# Shaping a nanobody against a *Streptomyces* hexosaminidase

A glutamate on a β-strand, followed immediately by a loop arginine, gave this site its most distinctive feature: opposite charges side by side, near a patch of aromatic and aliphatic residues. The target was N-acetyl-beta-hexosaminidase from *Streptomyces spectabilis*, possibly just one domain of it, and the binder was a 126-residue nanobody. All structures and effects on binding described here were computed, and none was measured.

Target sequence: MDVHALRSALRASGVPDGYHWIEGVHEPVPTPPDFVYLRGDGQGAWEVGTYERGAWQPLARGLDEAEACRRMLRLLT

Starting nanobody: QVQLQESGGGLVQAGGSLRLSCAASGSIDLIYVMGWYRQAPGKEREFVAGISLTGSTLYADSVKGRFTISRDNAKNTVYLQMNSLKPEDTAVYYCAVSEGFIPRSLFNREGNYEYWGQGTQVTVSS

Folding the sequences together gives this model.
């Protein structure tokens, strides 16, 4: 699963656009107050976490794309 | 699939303290939100406090400054430290959990919680 397939799966499952944020694919504006995010970790891998009241709270780092997508999907479905 | 076991209820004098615990067991992969609700006789069940996996919290206005929610992620256990108890705090306290993400602003929505405990009685005498 890649980030584009992830975005499609989240929408098909009825996950609100304000509950998720995917770097380069779905970055809602204005920034929602609380969401699950998937972004690059600055090391060539991926990070999944939650954004809560202006703070990025990592749950997992160093993930390949497929694992990051699976973790985000699990949190949101 | 997930079973919740509350403990720590009882009878206490006004101004006293109690600590509630709720342990989740069974087929658990991830518990994102754990929370406490309460119901007094003849009243609707109301939100008390909730805490996310990452430590984000929400409290009902009636308990802010007196109650503290915390969790031990390794044990899948949530706690409610209740200080400065008042007779109005008398209720059955229920533990509730969600495996899925809930935004903090919606921790107080009963319908977002998938599993519920049987409740523990807290009685505060004047």
């Amino acid at each position: 699963m890649d980030v584009h397939a992830l975005r499609s799966a989240l929408r098909a499952s009825g996950v609100p656009d304000g509950y998720h944020w995917i770097e380069g694919v779905h970055e809602p504006v204005p920034t929602p107050p609380d969401f699950v995010y998937l972004r690059g970790d600055g090391q060539g891998a991926w990070e999944v976490g939650t954004y809560e009241r202006g703070a990025w709270q990592p749950l997992a780092r160093g993930l390949d794309e497929a694992e990051a997508c699976r973790r985000m999907l699990r949190l949101l479905t | 699939q997930v079973q919740l076991q509350e403990s720590g209820g009882g009878l206490v004098q006004a101004g006293g303290s109690l600590r509630l615990s709720c342990a989740a067991s069974g087929s658990i992969d991830l518990i994102y939100v754990m929370g406490w609700y309460r119901q007094a006789p003849g009243k609707e069940r109301e939100f008390v406090a909730g805490i996310s996996l990452t430590g984000s919290t929400l409290y009902a206005d009636s308990v802010k400054g007196r109650f503290t929610i915390s969790r031990d992620n390794a044990k899948n256990t949530v706690y409610l430290q209740m200080n400065s108890l008042k007779p109005e705090d008398t209720a059955v306290y229920y533990c509730a959990v969600s495996e899925g993400f809930i935004p903090r602003s919606l921790f107080n929505r009963e319908g977002n919680y998938e599993y519920w405990g049987q409740g523990t009685q807290v009685t505060v005498s004047s």

Numbering runs sequentially along each chain, without an antibody scheme. Every mutation was made in the nanobody, and each variant was compared with the template, meaning the best design up to that point.

## 1. Y32D

Y32D, in CDR1, weakened predicted binding. The tyrosine had rested against target T50 and hydrogen-bonded to target E52, whereas the aspartate variant could not be placed reliably. A short carboxylate would probably lack the ring's reach and be unwelcome near a glutamate.

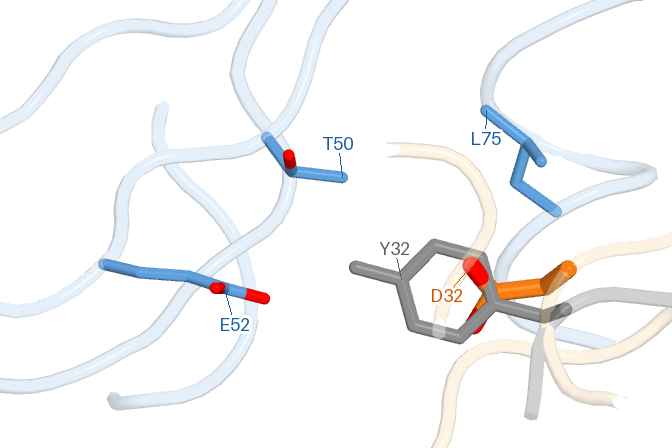
Y32D beside target T50, E52 and L75, with the old side chain gray, the new one orange and target residues blue. These views use one predicted model apiece and draw its polar contacts as dashes; some don't hold up in repeat predictions, and the text doesn't count them.

## 2. G100R

Predicted binding became much stronger with G100R in CDR3. The glycine had only grazed target L75, while the arginine lay against T77, the target's last residue. No salt bridge appeared, so the benefit may have come from a long side chain covering surface that glycine could not reach. This variant became the template.

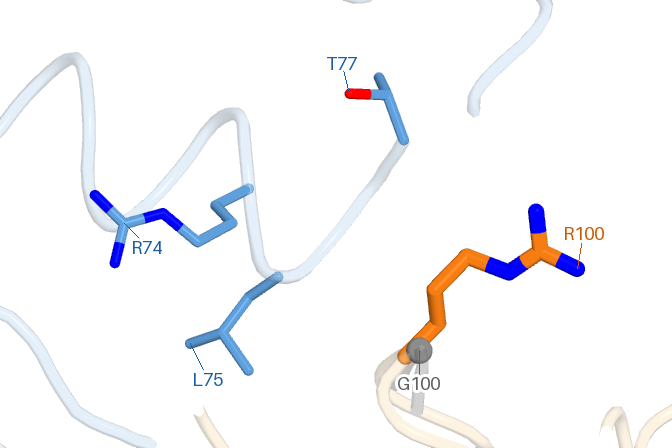
G100R with target R74, L75 and T77.

## 3. R104D

Reversing a CDR3 charge with R104D gave weaker predicted binding. The arginine had leaned on target R53 despite their like charges. Aspartate formed a salt bridge with R53 but sat close to target D34, and nanobody F101 lost contact with target Y19. One charge conflict had apparently been traded for another, with some packing lost as well.

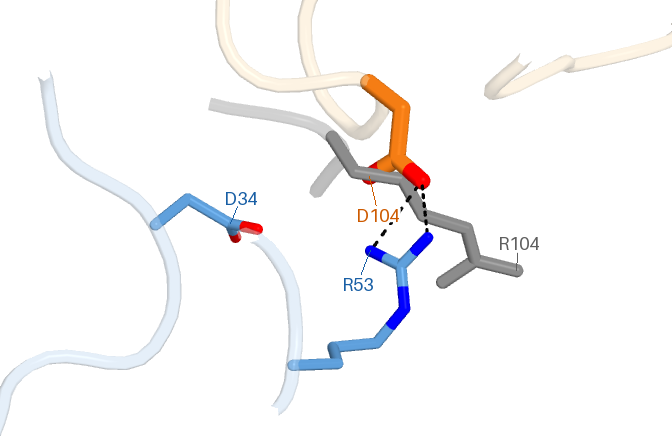
R104D with target D34 and R53.

## 4. Y32N

Y32N left predicted binding weaker. Asparagine kept neither the contact with target T50 nor the bond to E52, and merely brushed L75. Other nanobody residues shifted: L30 moved from target L75 to L59, L53 left target L59, and L106 met target Y19 as F101 left it. Since asparagine is neutral, repulsion alone seemed unlikely to explain the trouble at this position.

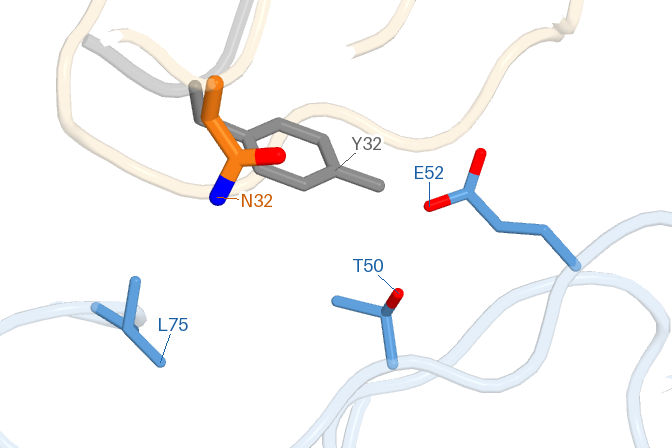
Y32N with target T50, E52 and L75.

## 5. F101Q

With F101Q in CDR3, predicted binding was far weaker. The phenylalanine had nestled among target D34, F35, V36, T50 and L76, its backbone hydrogen-bonded to that of target L75. The glutamine variant yielded no trustworthy arrangement of the complex. A flexible polar amide was presumably a poor substitute for a ring in this largely hydrophobic pocket.

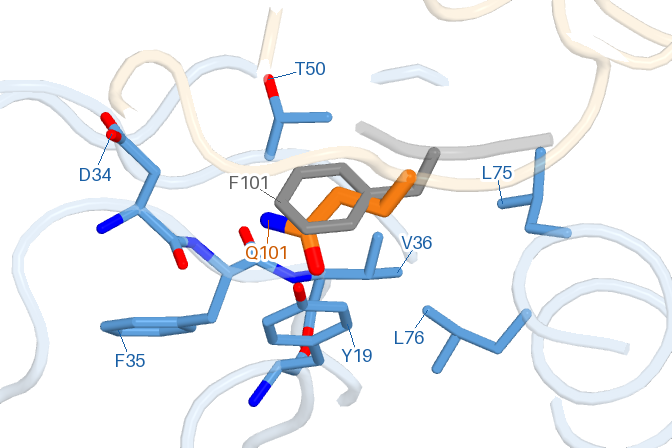
F101Q among target Y19, D34, F35, V36, T50, L75 and L76.

## 6. P103Y

P103Y, further along CDR3, also weakened predicted binding sharply. Proline had sat against target Y19, and with tyrosine the binding geometry became uncertain. The larger ring may not have fitted, or the loop may have needed proline's rigidity to present F101.

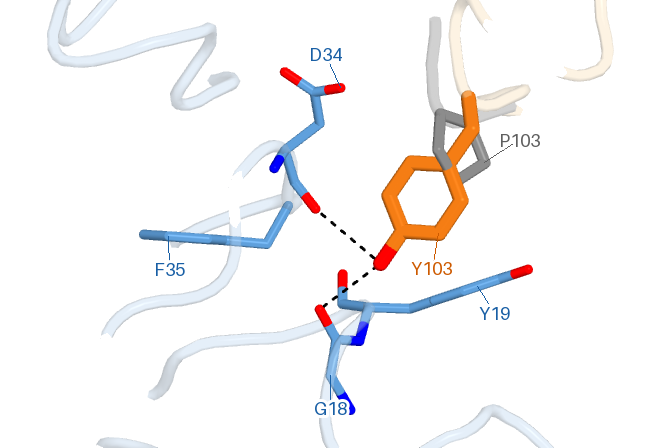
P103Y near target G18, Y19, D34 and F35.

## 7. Y32D

Repeated on the template carrying R100, Y32D made predicted binding much weaker. The aspartate held no consistent contact with the target, giving up the tyrosine's interactions with T50 and E52. A new contact between nanobody P103 and target D34 did not compensate.

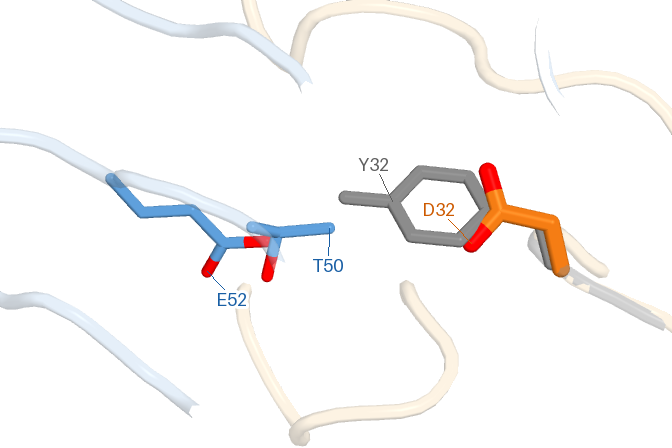
Y32D with target T50 and E52.

## 8. Y32G

Removing the side chain with Y32G produced far weaker predicted binding. Glycine made no lasting contact in place of those with target T50 and E52. Aspartate, asparagine and glycine had now all fallen short, suggesting that the position needed tyrosine's combination of a broad ring and a distant hydroxyl.

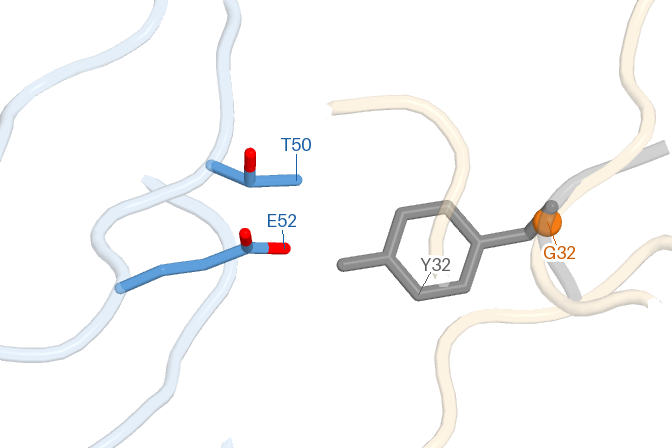
Y32G with target T50 and E52.

## 9. L30I/S56T

The pairing L30I/S56T strengthened predicted binding greatly. In CDR1, isoleucine only skimmed target L75, against which leucine had packed. In CDR2, threonine kept serine's hydrogen bond to target E52 while also bonding to and resting on target R53.

Nanobody T54 gained a backbone hydrogen bond to R53 too, R104 no longer sat near that like charge, and F101 lost contact with target T50. The new contacts clustered around CDR2, but neither mutation was tested alone, so the credit could not be divided. Both entered the template.

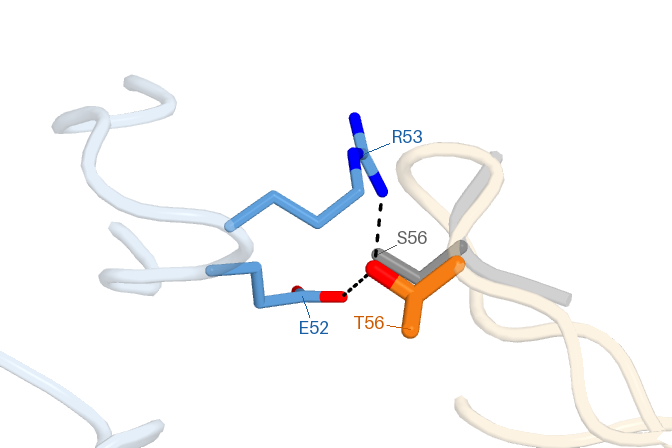
S56T, from the L30I/S56T variant, with target E52 and R53.

## 10. T54R

Predicted binding was much weaker after T54R in CDR2. Like threonine, arginine lay against target E52 and Q57 and kept the backbone bond to R53, but it exchanged the hydrogen bond to E52 for one to the backbone of target P58. Nanobody L53 lost target L59, and T56 no longer rested on R53. The long, charged side chain may have unsettled its neighbours, though the contacts only partly explained so large an effect.

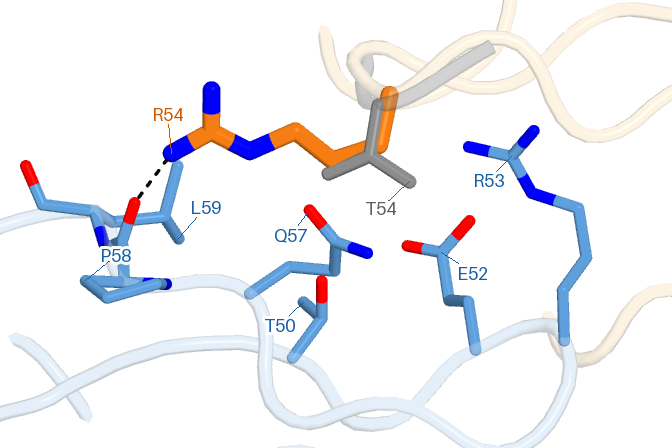
T54R among target T50, E52, R53, Q57, P58 and L59.

## 11. T54G

T54G gave weaker predicted binding. Glycine hardly reached target E52 and Q57, and the hydrogen bonds made by T54 disappeared. Nanobody T56 lost its hold on target R53, and R104 again approached that arginine, although Y32 gained packing against target E52. A side chain here seemed to help seat the whole loop.

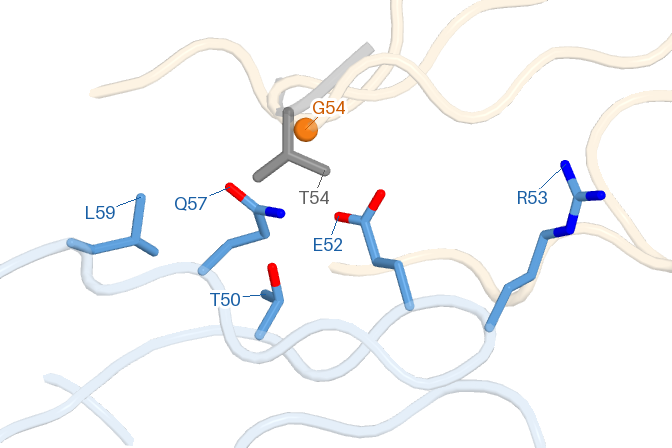
T54G with target T50, E52, R53, Q57 and L59.

## 12. D29F/F101I

D29F/F101I, spanning CDR1 and CDR3, made predicted binding far weaker. It removed the aspartate's salt bridge to target R74 along with the ring in the hydrophobic pocket, and no dependable complex emerged. Either loss could have been responsible.

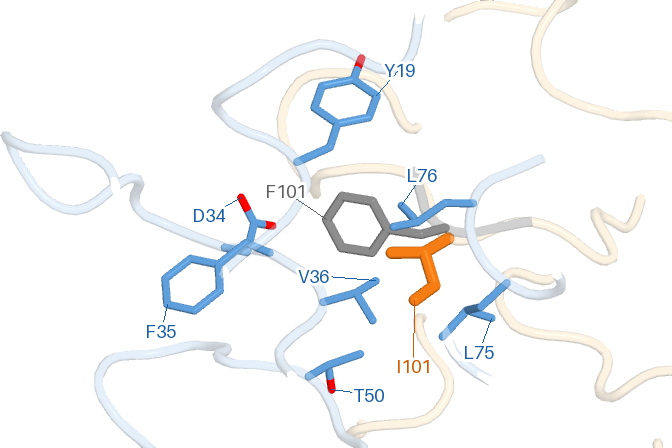
F101I among target Y19, D34, F35, V36, T50, L75 and L76, with the variant laid onto the template's pose.

## 13. T54F

Stronger predicted binding followed T54F. Phenylalanine gave up the hydrogen bond to target E52 but kept the packing against E52 and Q57 and the backbone bond to R53. It also reached target L59, which nanobody L53 released, while R100 gained contact with target L75.

The threonine hydroxyl was evidently dispensable. Unlike arginine and glycine, the ring left T56 resting on target R53, so neutral bulk that covered the strands without disturbing this neighbour probably suited the position. T54F joined the template.

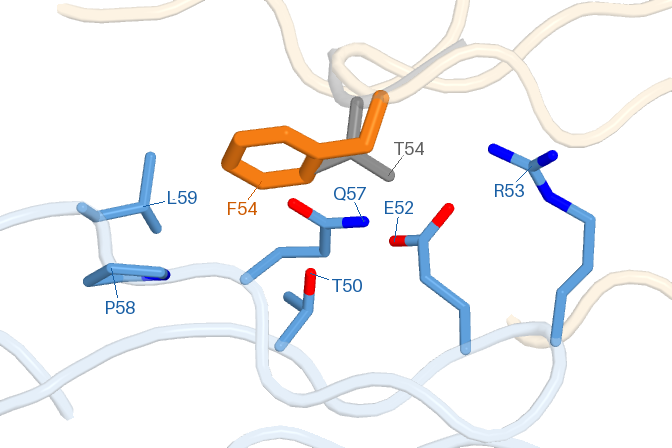
T54F among target T50, E52, R53, Q57, P58 and L59.

## 14. Y32R/F101L

Replacing both aromatics with Y32R/F101L weakened predicted binding severely. Y32 had engaged target T50 and E52 while F101 filled the pocket, and without them the nanobody's placement was unreliable. Arginine might in principle pair with E52, and leucine is hydrophobic, but together they could not stand in for the rings. Their separate effects remained unknown.

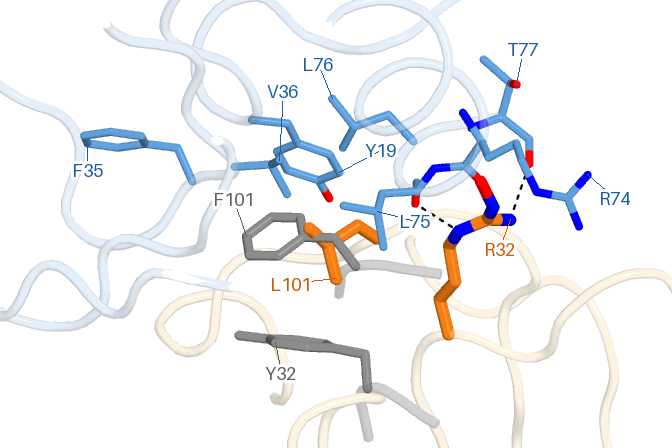
Y32R/F101L, with target Y19, F35, V36, R74, L75, L76 and T77 drawn.

## 15. G55E

G55E in CDR2 left predicted binding essentially unchanged. Glycine and glutamate alike made only glancing contact with target R53, and no salt bridge formed. An opposite charge nearby was apparently not enough, and the template kept its glycine.

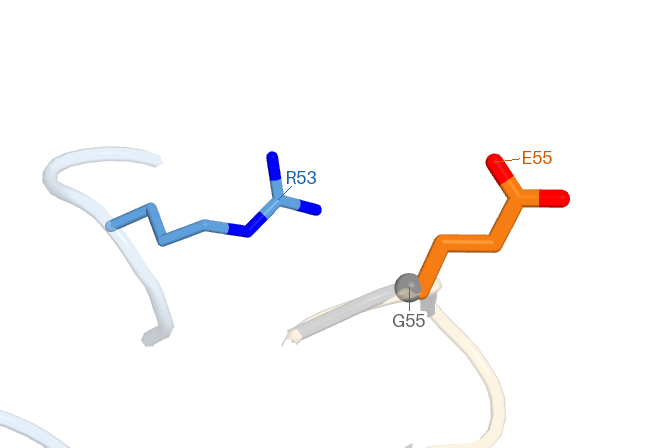
G55E beside target R53.

## 16. S52G

S52G, also in CDR2, led to much weaker predicted binding. The nanobody's serine had hydrogen-bonded to target E52, whereas glycine made no persistent contact, and R100 lost touch with target L75. The hydroxyl probably helped hold the glutamate, though added loop flexibility may also have mattered.

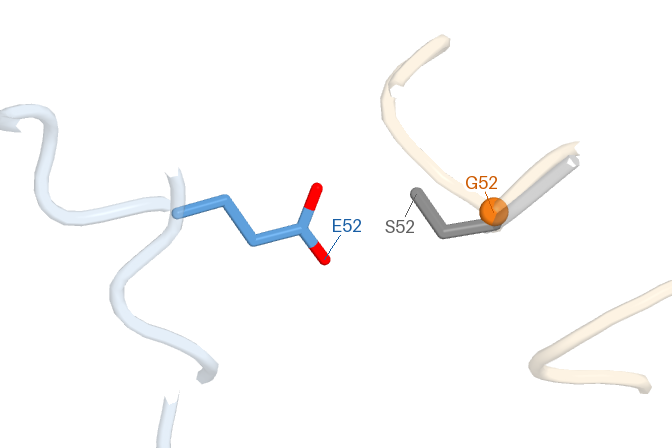
Nanobody S52G beside target E52.

## The final design

The best design was the variant from step 13, carrying L30I/T54F/S56T/G100R. Its modelled interface was confident, and its predicted binding was far stronger than that of the starting nanobody.

Final nanobody: QVQLQESGGGLVQAGGSLRLSCAASGSIDIIYVMGWYRQAPGKEREFVAGISLFGTTLYADSVKGRFTISRDNAKNTVYLQMNSLKPEDTAVYYCAVSERFIPRSLFNREGNYEYWGQGTQVTVSS

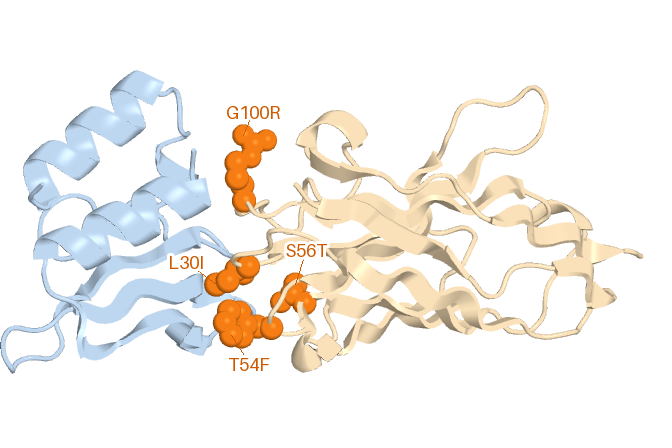
The whole final complex, with the target pale blue, the nanobody pale orange and side chains that differ from the start as orange spheres.

## What the target wanted

The predictions favored an aromatic anchor, nanobody F101, in the pocket formed by target Y19, D34, F35, V36, T50 and L76, with a backbone bond to L75. Beside it, they favored a compact proline at 103 against target Y19 and a long arginine at 100 across target L75 and T77.

Around target E52, they favored neutral hydroxyls from nanobody Y32, S52 and T56, the last also engaging target R53, together with a hydrophobic ring at 54 over target Q57 and L59. Nanobody D29 finished in salt bridges with target R71 and R74, though its contribution was never isolated.

The predictions argued against shortening 32, removing the side chain at 52 or 54, making 101 polar or putting a bulky ring at 103. Charges placed near an opposite charge were no shortcut: glutamate at 55 added nothing, while arginine at 54 and aspartate at 104 weakened predicted binding.